# Mutating a Helical Minibinder at the ThiS Surface

The target is ThiS, a bacterial thiamine biosynthesis protein that acts as a small sulfur carrier.

Target sequence: MNNMNTAPQDTIQVNGHPVPLTEGLSVADAVADLTGRDITAAGRAADGRPLGIAVALDHAVVPRSRWSDTLLEANQTVEIVTAVQGG

The binder is a 93-residue helical minibinder.

Starting design: SEKEIIERLIELIKSSGPRAKLVLLKIAAAIWEQLDEKTKKRIEELVEGSPPEVKKEFKEALKQNKKRNISPAEEVEELLDEIEDIARAEREQ

Co-folded model of the target and the binder:
């Protein structure tokens, strides 16, 4: 039984939208991709100011200090809430 | 202190709009096992006074967070710092 070679393209859900999952993608990467913000390995804005961003992974909040070492897996749901609202 | 952080959490839940409130309740769910009964009751009352969608999200967060622990002191403070900016932006829109 070898279903790994026939699995669908790996995806995650980011704010309700399917996004391709690449190997090694972190919560920090997802935040940077969605927000366009430069985010350091420690999960901080490059300028050192508060980001105004909250993240939940599968309904569990992820503290900023854990973003870069929290890797995403297929079919997870990422909720990113920012001070700037797109709708 | 831990008590001070928990009071800050509750004050933010009371005063926040829907987006920030949902995240704050997920924070409360993440530390639920560490809260005393008085604090749990205060949060539950705030949830009961909220729209049905908020109550549903809180129940789901409690269910998911049984498998996850965060440090209540420093990690909660990080989360609250970010949420204050979100809550402020909601009030100003």
């Amino acid at each position: 039984m070898n279903n790994m070679n026939t699995a669908p393209q790996d995806t995650i859900q980011v704010n309700g939208h399917p996004v391709p999952l690449t190997e090694g993608l972190s919560v920090a990467d997802a935040v940077a991709d969605l927000t366009g913000r430069d985010i350091t390995a420690a999960g901080r804005a490059a300028d050192g100011r508060p980001l105004g961003i909250a993240v939940a992974l599968d309904h569990a909040v992820v503290p900023r200090s854990r973003w870069s070492d929290t890797l995403l897996e297929a079919n997870q749901t990422v909720e990113i809430v920012t001070a700037v609202q797109g709708g | 202190s831990e008590k001070e952080i928990i009071e800050r959490l509750i004050e933010l839940i009371k005063s926040s709009g829907p987006r920030a409130k949902l995240v704050l309740l997920k924070i409360a769910a993440a530390i639920w096992e560490q809260l005393d009964e008085k604090t749990k009751k205060r949060i539950e009352e705030l949830v009961e006074g909220s729209p049905p969608e908020v109550k549903k999200e809180f129940k789901e967060a409690l269910k998911q967070n049984k498998k996850r622990n965060i440090s209540p002191a420093e990690e909660v403070e990080e989360l609250l710092d970010e949420i204050e900016d979100i809550a402020r932006a909601e009030r100003e829109q």

The structures and outcomes below are all model predictions, not measurements, and experiments could disagree with them.

The starting design lies across a patch of the target with two characters. One part is greasy: Ile53, Ala54, Val81 and Ala83 on strands and loops, with Val61 and Pro63 close by. The other is polar: His59, Arg64, Ser65 and exposed backbone around Leu51 and Gly52. Two binder helices do most of the work. On helix 2, Arg19, Val23, Lys26 and Ile27 face the target. On helix 5, Ile86 fills the greasy part, while Glu75, Glu78 and Glu82 meet Arg66, Ser65 and Arg64. Helix 4 adds Glu60 and Gln64, both against the target's His59.

In each trial below, a mutant is compared with the parent, the best design so far. A mutant that beats the parent replaces it.

## 1. Glu60Asn/Glu75Asp

Glu60Asn shortens a helix 4 side chain and removes its charge; Glu75Asp shortens an acid on helix 5. The pair scores below the parent, which stays in place. Asn60 still rests on the target's His59, and Asp75 keeps both Pro63 and its salt bridge with Arg66. The one listed loss is the binder's Ile70 coming off Pro63. The shorter acid may hold helix 5 less well, but the two mutations are not separated.

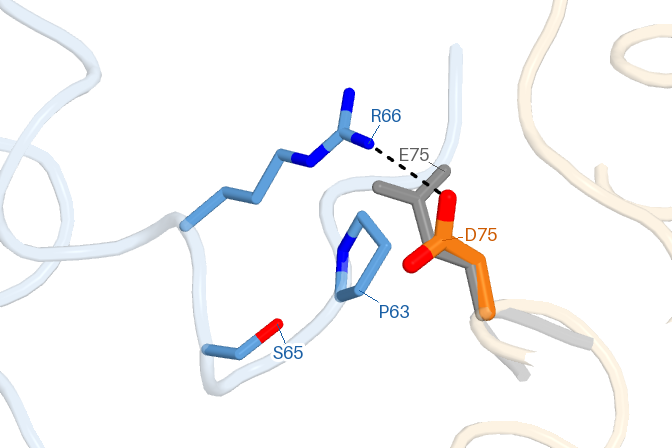
Glu75Asp near the target's Pro63, Ser65 and Arg66, with the old side chain in gray, the new one in orange and the target's residues in blue. The close-ups each come from a single predicted structure, whose polar contacts are dashed; the discussion ignores those that don't recur across predictions.

## 2. Gln64Glu/Asp85Glu

Gln64Glu puts a negative charge on helix 4, and Asp85Glu lengthens an acid on helix 5. Together they are predicted to be badly damaging, and the parent is kept. In the parent, Gln64 packs against the target's His59, while Asp85 only grazes Pro50, Gly52 and Ala83. The model cannot place this mutant reliably, so there are no new contacts to read, and the pair alone does not show which mutation is responsible.

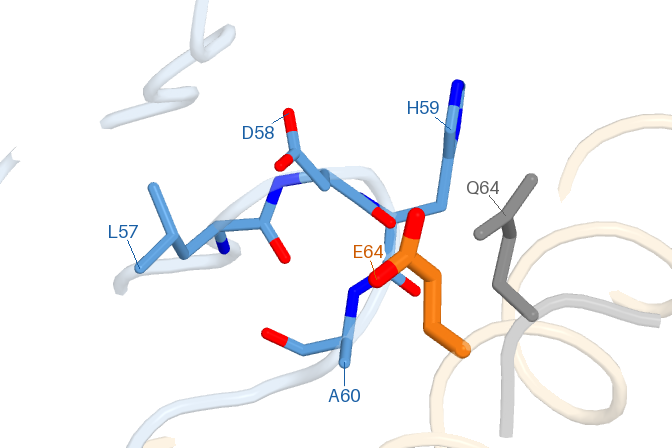
Gln64Glu, laid onto the earlier design's pose, near the target's Leu57, Asp58, His59 and Ala60.

## 3. Gln64Glu

This mutant carries Gln64Glu alone. Predicted binding is again greatly reduced, and the parent stays. The single mutation is therefore enough to cause a large loss, whatever Asp85Glu does. Gln64 is neutral and sits on His59, right beside the target's Asp58. A likely reason for the loss is that a negative charge here is repelled by Asp58, though the new pose is too uncertain to confirm it.

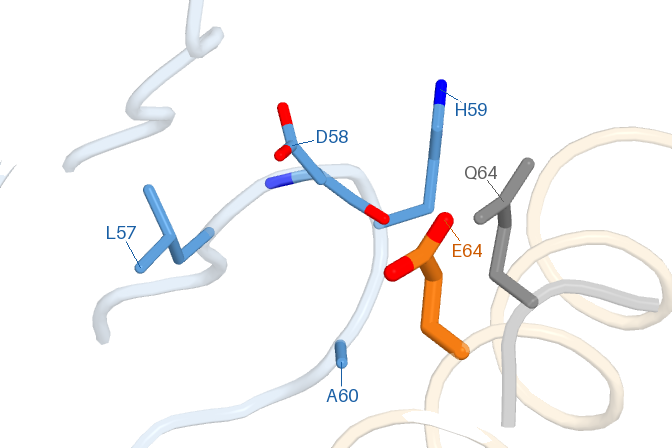
Gln64Glu as a single mutation, laid onto the earlier design's pose, near the target's Leu57, Asp58, His59 and Ala60.

## 4. Arg19His/Ile86Ser

Arg19His changes a long basic side chain on helix 2, and Ile86Ser swaps a greasy side chain on helix 5 for a small polar one. The mutant scores far below the parent and is dropped. Arg19 packs on the target's Val81 and Gln85 and hydrogen-bonds to the backbone of Thr82. Ile86 covers Gly52, Ile53, Val81, Thr82 and Ala83. Serine probably leaves much of that greasy surface uncovered, but the histidine could also contribute, and the predicted pose is unreliable.

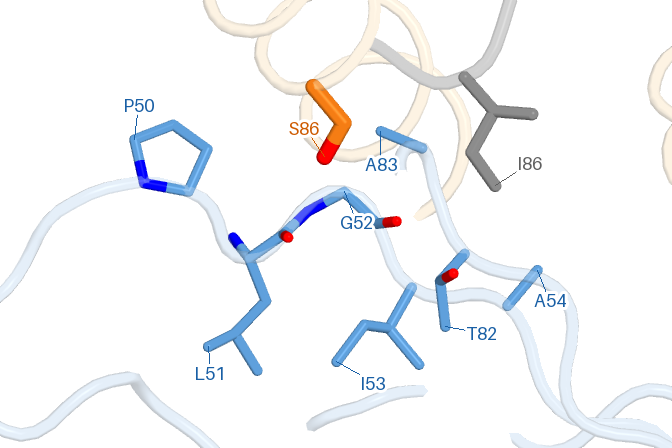
Ile86Ser, laid onto the earlier design's pose, near the target's Pro50, Leu51, Gly52, Ile53, Ala54, Thr82 and Ala83.

## 5. Ala61Glu/Glu78Gln

Ala61Glu adds a long acid to helix 4, and Glu78Gln neutralizes one on helix 5. Predicted affinity decreases sharply, so the parent stands. Ala61 merely grazes the target's His59. Glu78 matters more to the parent's interface: it hydrogen-bonds to the Ser65 side chain and to the backbone of Arg64 and Ser65. Glutamine could still form hydrogen bonds, so the loss of charge is only one possible cause. Without a dependable pose, the contacts do not settle it.

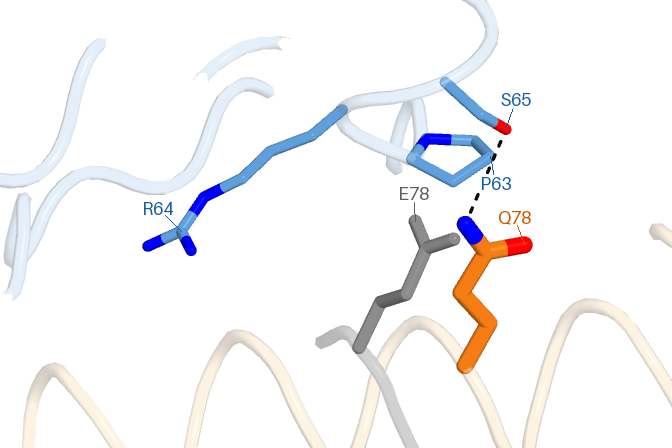
Glu78Gln near the target's Pro63, Arg64 and Ser65.

## 6. Ile27Trp/Asn65Val/Asp85Ile/Ile86Trp

Two isoleucines become tryptophan, one on helix 2 and one on helix 5, while Asn65 and Asp85 become greasy. The mutant scores below the parent and is not carried forward. Trp27 reaches the target's Ala54 as well as Val61, and Trp86 still covers most of the greasy patch. The binder shifts, however. Arg19 loses its hydrogen bond to the Thr82 backbone, Lys26 leaves Ala56, Gln64 leaves His59, and Val65 no longer holds Ala60. The extra bulk may force this shift, at the expense of neighboring contacts.

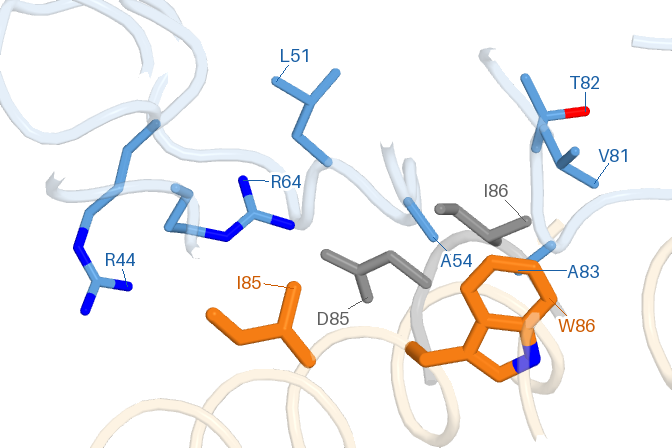
Ile86Trp and Asp85Ile, with the old binder laid onto the new pose, near the target's Arg44, Leu51, Ala54, Arg64, Val81, Thr82 and Ala83.

## 7. Gln64Tyr/Glu82Arg

Gln64Tyr brings an aromatic ring to helix 4, and Glu82Arg reverses a charge on helix 5. Predicted binding is essentially unchanged, and the parent is retained. Tyr64 moves from the target's His59 to Ala60. Arg82 gives up the salt bridge with Arg64 and sits near that like charge, yet it still hydrogen-bonds to the Ile53 backbone and packs on Ala54. The binder shifts, and its Arg19 gains a salt bridge with Glu79 as Lys26 loses one. The new contacts seem to offset the old.

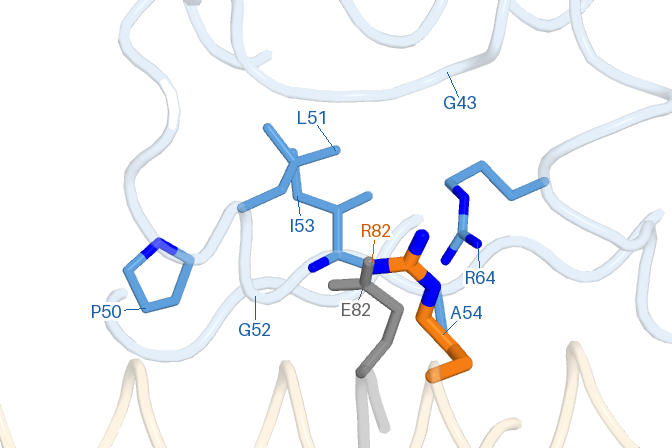
Glu82Arg near the target's Gly43, Pro50, Leu51, Gly52, Ile53, Ala54 and Arg64.

## 8. Ile27Leu/Ile86Glu

Ile27Leu is a subtle change of shape on helix 2; Ile86Glu places a charge where helix 5 meets the greasy patch. The mutant is predicted to be severely damaging, and the parent holds. Ile27 packs on the target's Val61, and leucine is similarly greasy. Glutamate at 86 is the likelier problem, since a charged group is costly to bury against Ile53, Val81 and Ala83. The pairing and the unsettled pose keep this an inference.

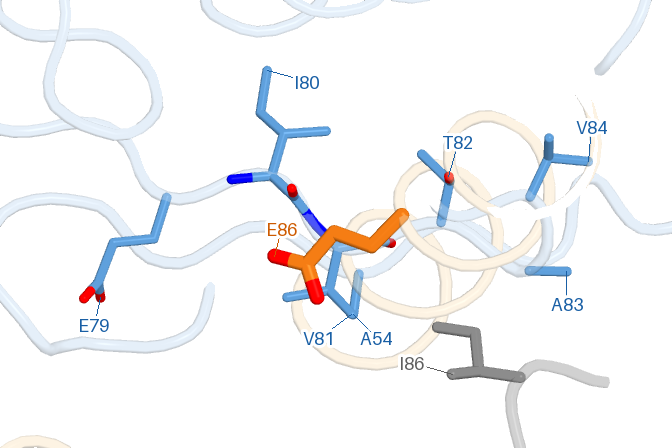
Ile86Glu, laid onto the earlier design's pose, near the target's Ala54, Glu79, Ile80, Val81, Thr82, Ala83 and Val84.

## 9. Ser71Met/Asp85Glu

Ser71Met puts a long greasy side chain in the loop before helix 5, and Asp85Glu lengthens an acid. The mutant scores above the parent and becomes the new parent. Ser71 has no lasting contact with the target, whereas Met71 packs on Pro63. Glu85 now rests on Gly52, which Asp85 only grazed. Asn65, Ile70 and Glu82 each lose a packing contact, so the gain is not simply a matter of more contacts. Better reach at both positions may explain it, but neither mutation is tested alone.

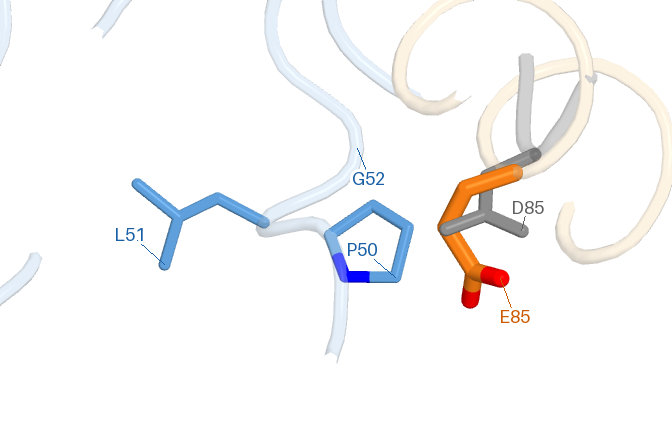
Asp85Glu near the target's Pro50, Leu51 and Gly52.

## 10. Ile70Phe/Glu78His/Glu82Asn/Glu85Lys

Three acids on helix 5 are replaced, and Ile70 in the loop becomes phenylalanine. Predicted affinity decreases greatly, so the parent remains. His78 loses every contact with the target's Ser65 and the Arg64 backbone. Asn82 merely brushes residues that Glu82 held by hydrogen bonds and a salt bridge with Arg64. Lys85 still packs on Pro50 and Gly52, and residue 70 has no lasting contact either way. The likely cause is the loss of negative charge facing Arg64, shared among the mutations.

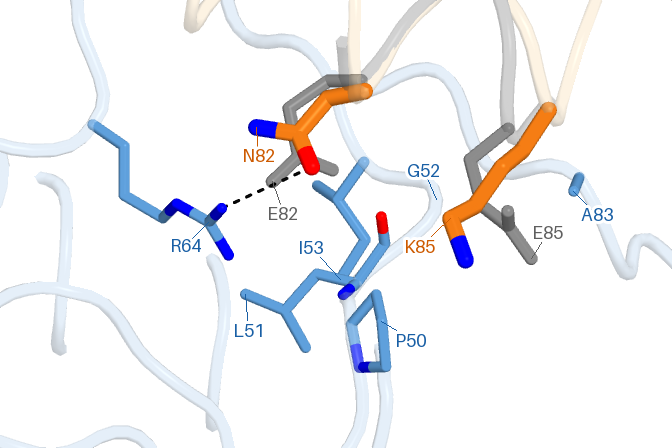
Glu82Asn and Glu85Lys near the target's Pro50, Leu51, Gly52, Ile53, Arg64 and Ala83.

## 11. Ala30Gly/Ile86Lys

Ala30Gly trims helix 2, and Ile86Lys puts a positive charge on the greasy face of helix 5. Predicted binding is heavily reduced, and the parent is kept. Lys86 holds only the target's Thr82, where Ile86 covered five residues. The binder shifts: Glu75 trades its salt bridge with Arg66 for hydrogen bonds at Arg64 and Ser65, while Glu78 loses its own bonds to Ser65. Lysine probably suits the greasy patch poorly, though glycine may also loosen helix 2.

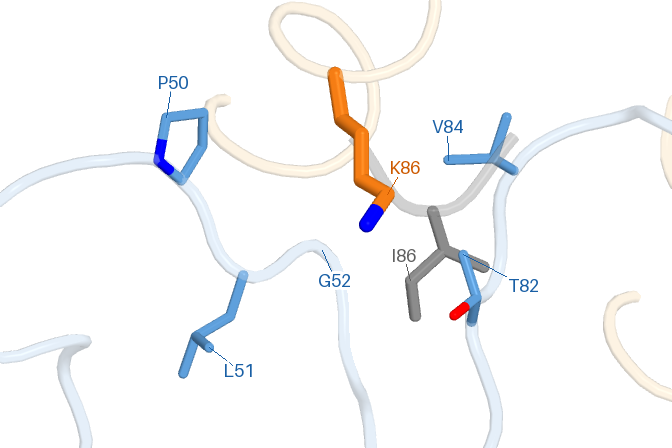
Ile86Lys, with the old binder laid onto the new pose, near the target's Pro50, Leu51, Gly52, Thr82 and Val84.

## 12. Arg68Leu/Glu75Val/Asp81Phe/Glu82Val

Four charged side chains, one in the loop and three on helix 5, become greasy. The mutant scores far below the parent, which stays. Arg68 hydrogen-bonds to the target's Val61 backbone, Glu75 pairs with Arg66, and Glu82 pairs with Arg64 and bonds to the backbone from Leu51 to Ile53. Greasy side chains can make none of these polar contacts, which probably accounts for the loss. The mutant's own pose is unclear, and the four mutations cannot be ranked.

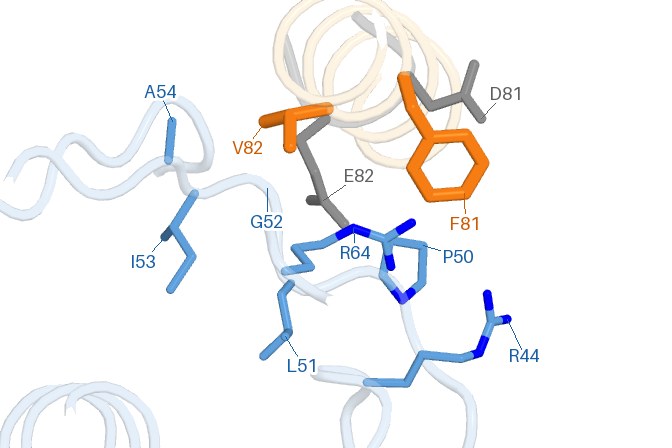
Glu82Val and Asp81Phe near the target's Arg44, Pro50, Leu51, Gly52, Ile53, Ala54 and Arg64.

## 13. Lys26Gln/Gln64Tyr/Glu75Ile/Glu82Phe

Lys26 on helix 2 loses its charge, Gln64 becomes tyrosine, and two helix 5 acids turn greasy. This combination is predicted to be strongly damaging, and the parent survives. Lys26 and Gln64 both pack on the target's His59; Glu75 and Glu82 form salt bridges with Arg66 and Arg64. Tyrosine at 64 was tolerated in an earlier pair, so the lost acids are more likely to blame. No trustworthy pose is available to test that.

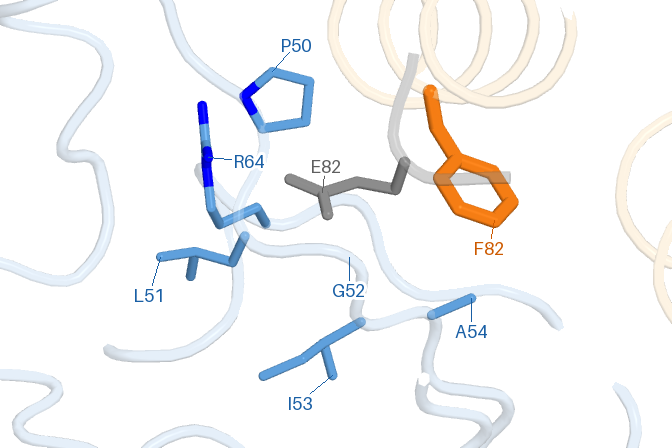
Glu82Phe, laid onto the earlier design's pose, near the target's Pro50, Leu51, Gly52, Ile53, Ala54 and Arg64.

## 14. Lys26Arg

Lys26Arg keeps the positive charge on helix 2 but changes the group that carries it. It is predicted to be tolerated, with no real change, and the parent is not replaced. Lys26 packs on the target's His59. Arg26 turns to Ala56 and Val61 and forms a salt bridge with Glu79, while the binder's Glu57 takes up packing on His59. Either basic side chain appears to suit this spot beside an acidic residue.

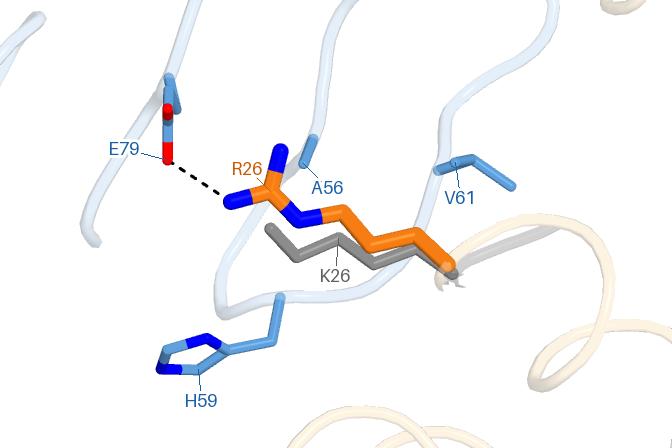
Lys26Arg near the target's Ala56, His59, Val61 and Glu79.

## 15. Ala30Met/Asp81His

Ala30Met lengthens a greasy side chain on helix 2, and Asp81His removes an acid from helix 5. Predicted affinity stays about level, so the parent continues. Met30 packs on the target's Ala60 and Val61, where Ala30 only skimmed Val61. Against that, Glu57 loses a hydrogen bond to His59, Glu78 loses one to the Ser65 backbone, and Glu82 leaves Pro50. The added greasy contact may simply be cancelled by these polar losses.

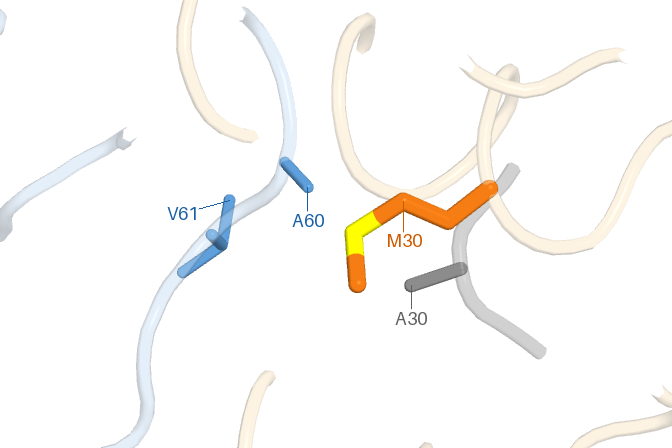
Ala30Met near the target's Ala60 and Val61.

## 16. Ala89Leu

Ala89Leu enlarges a greasy side chain near the end of helix 5. Predicted binding is improved, and this mutant becomes the parent. Ala89 touches the target's Ala83; Leu89 keeps that contact and adds Pro50. Elsewhere, Val23 gains Val61 and Glu82 gains Pro63 and the Arg64 backbone, while Lys26 and Glu57 let go of His59. As a single mutation, it earns the credit itself, probably because the larger side chain covers more greasy surface.

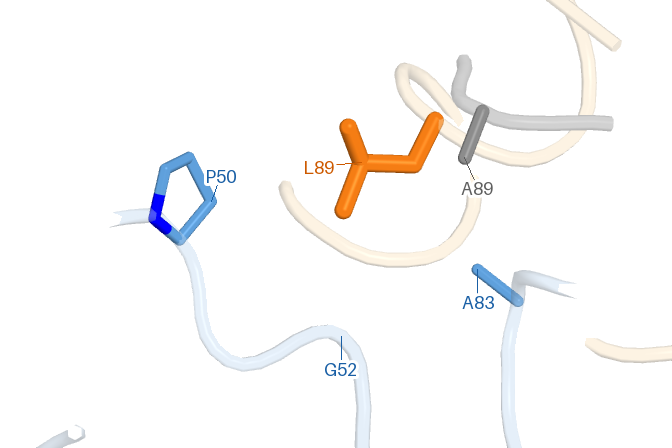
Ala89Leu near the target's Pro50, Gly52 and Ala83.

## 17. Gln64Leu

Gln64Leu makes the helix 4 position greasy without adding charge. The mutant scores level with the parent, which is kept. Leu64 packs on the target's His59 just as Gln64 does, and Lys26 gains a hydrogen bond to the same histidine. Unlike glutamate, leucine brings no negative charge near Asp58, which may be why it is tolerated.

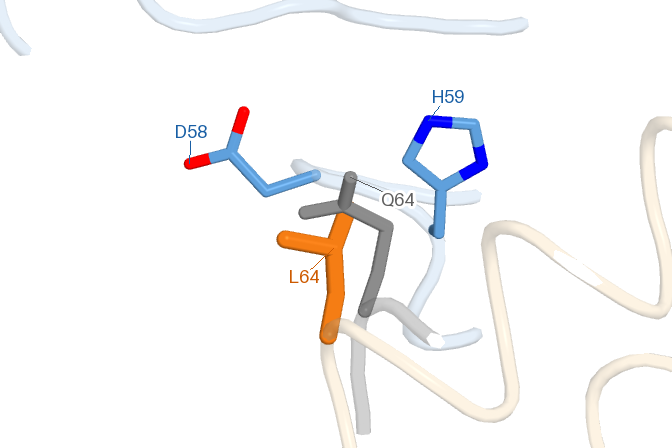
Gln64Leu near the target's Asp58 and His59.

## 18. Leu22Val/Ile27Val/Val47Ala/Glu60Lys

Three greasy side chains are trimmed, two on helix 2 and one on helix 3, and Glu60Lys reverses a charge on helix 4. The set is predicted to be advantageous and becomes the parent. Val27 still packs on the target's Val61 and Lys60 on His59. Residues 22 and 47 have no lasting contact before or after. The only listed gain is a hydrogen bond from Lys26 to His59. The contacts explain little of the improvement, and no single mutation can claim it.

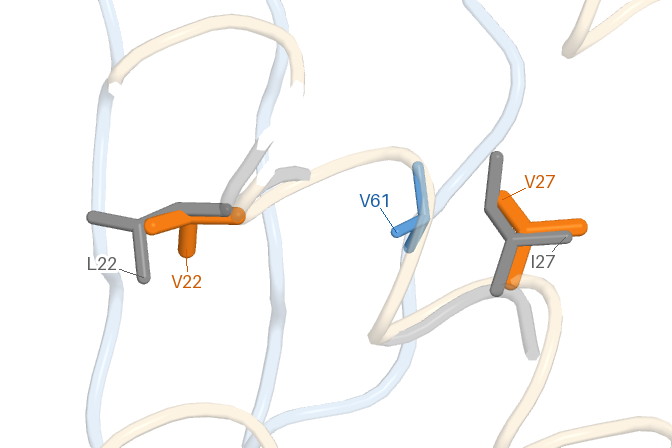
Ile27Val and Leu22Val near the target's Val61.

## 19. Lys26Asn/Gln64Ser/Glu78Asp/Glu85Val

Two helix-facing polar side chains are shortened, Glu78 loses length, and Glu85 turns greasy. The mutant scores below the parent and is set aside. Asn26 and Ser64 find new hydrogen bonds to the target's backbone, at His59 and Val61 and at Asp58. Asp78, however, leaves Ser65 and Pro63 for a salt bridge with Arg44. Val85 keeps Pro50 and Gly52 but cannot replace Glu85's salt bridge with Arg64 or its backbone hydrogen bonds. Those polar losses probably outweigh the gains.

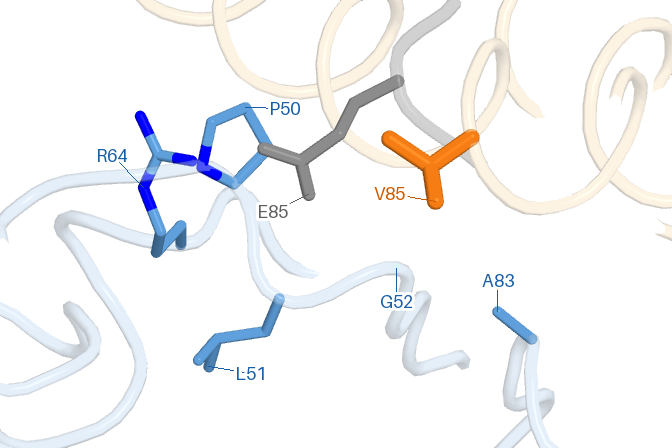
Glu85Val near the target's Pro50, Leu51, Gly52, Arg64 and Ala83.

## The best design

The best design is the mutant from trial 18. It carries Ser71Met/Asp85Glu, Ala89Leu and Leu22Val/Ile27Val/Val47Ala/Glu60Lys, and it scores far above the starting design.

Final design: SEKEIIERLIELIKSSGPRAKVVLLKVAAAIWEQLDEKTKKRIEELAEGSPPEVKKEFKKALKQNKKRNIMPAEEVEELLDEIEEIARLEREQ

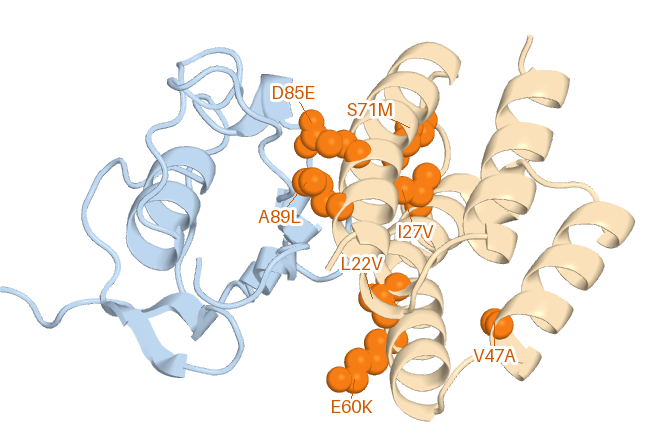
The whole final complex, with the target in pale blue, the binder in pale orange and the side chains that differ from the start as orange spheres.

## What this target wants from a binder

The predictions favor a greasy anchor flanked by acids. At 86, isoleucine covers the patch around the target's Gly52, Ile53 and Ala83. Serine, glutamate, lysine and tryptophan all came with losses there, though always alongside other mutations. At 89, leucine beats alanine on its own, the clearest gain of the series. Position 27 favors a modest greasy side chain against Val61; valine appears in the best design.

Along helix 5, the predictions favor glutamates at 75, 78, 82 and 85, facing Arg66, Ser65 and Arg64. Sets that replaced several of them fared badly. The evidence is shared among mutations, and Glu82Arg was tolerated beside Gln64Tyr, so no single acid is proven essential.

Near His59, position 26 accepts lysine or arginine. Position 64 accepts glutamine or leucine, and tyrosine in one pair, but glutamate alone is strongly disfavored. Lysine at 60 and methionine at 71 belong to improved sets, without individual proof.

What to avoid, then, is a negative charge at 64, polar or charged side chains at 86, and wholesale removal of the helix 5 acids.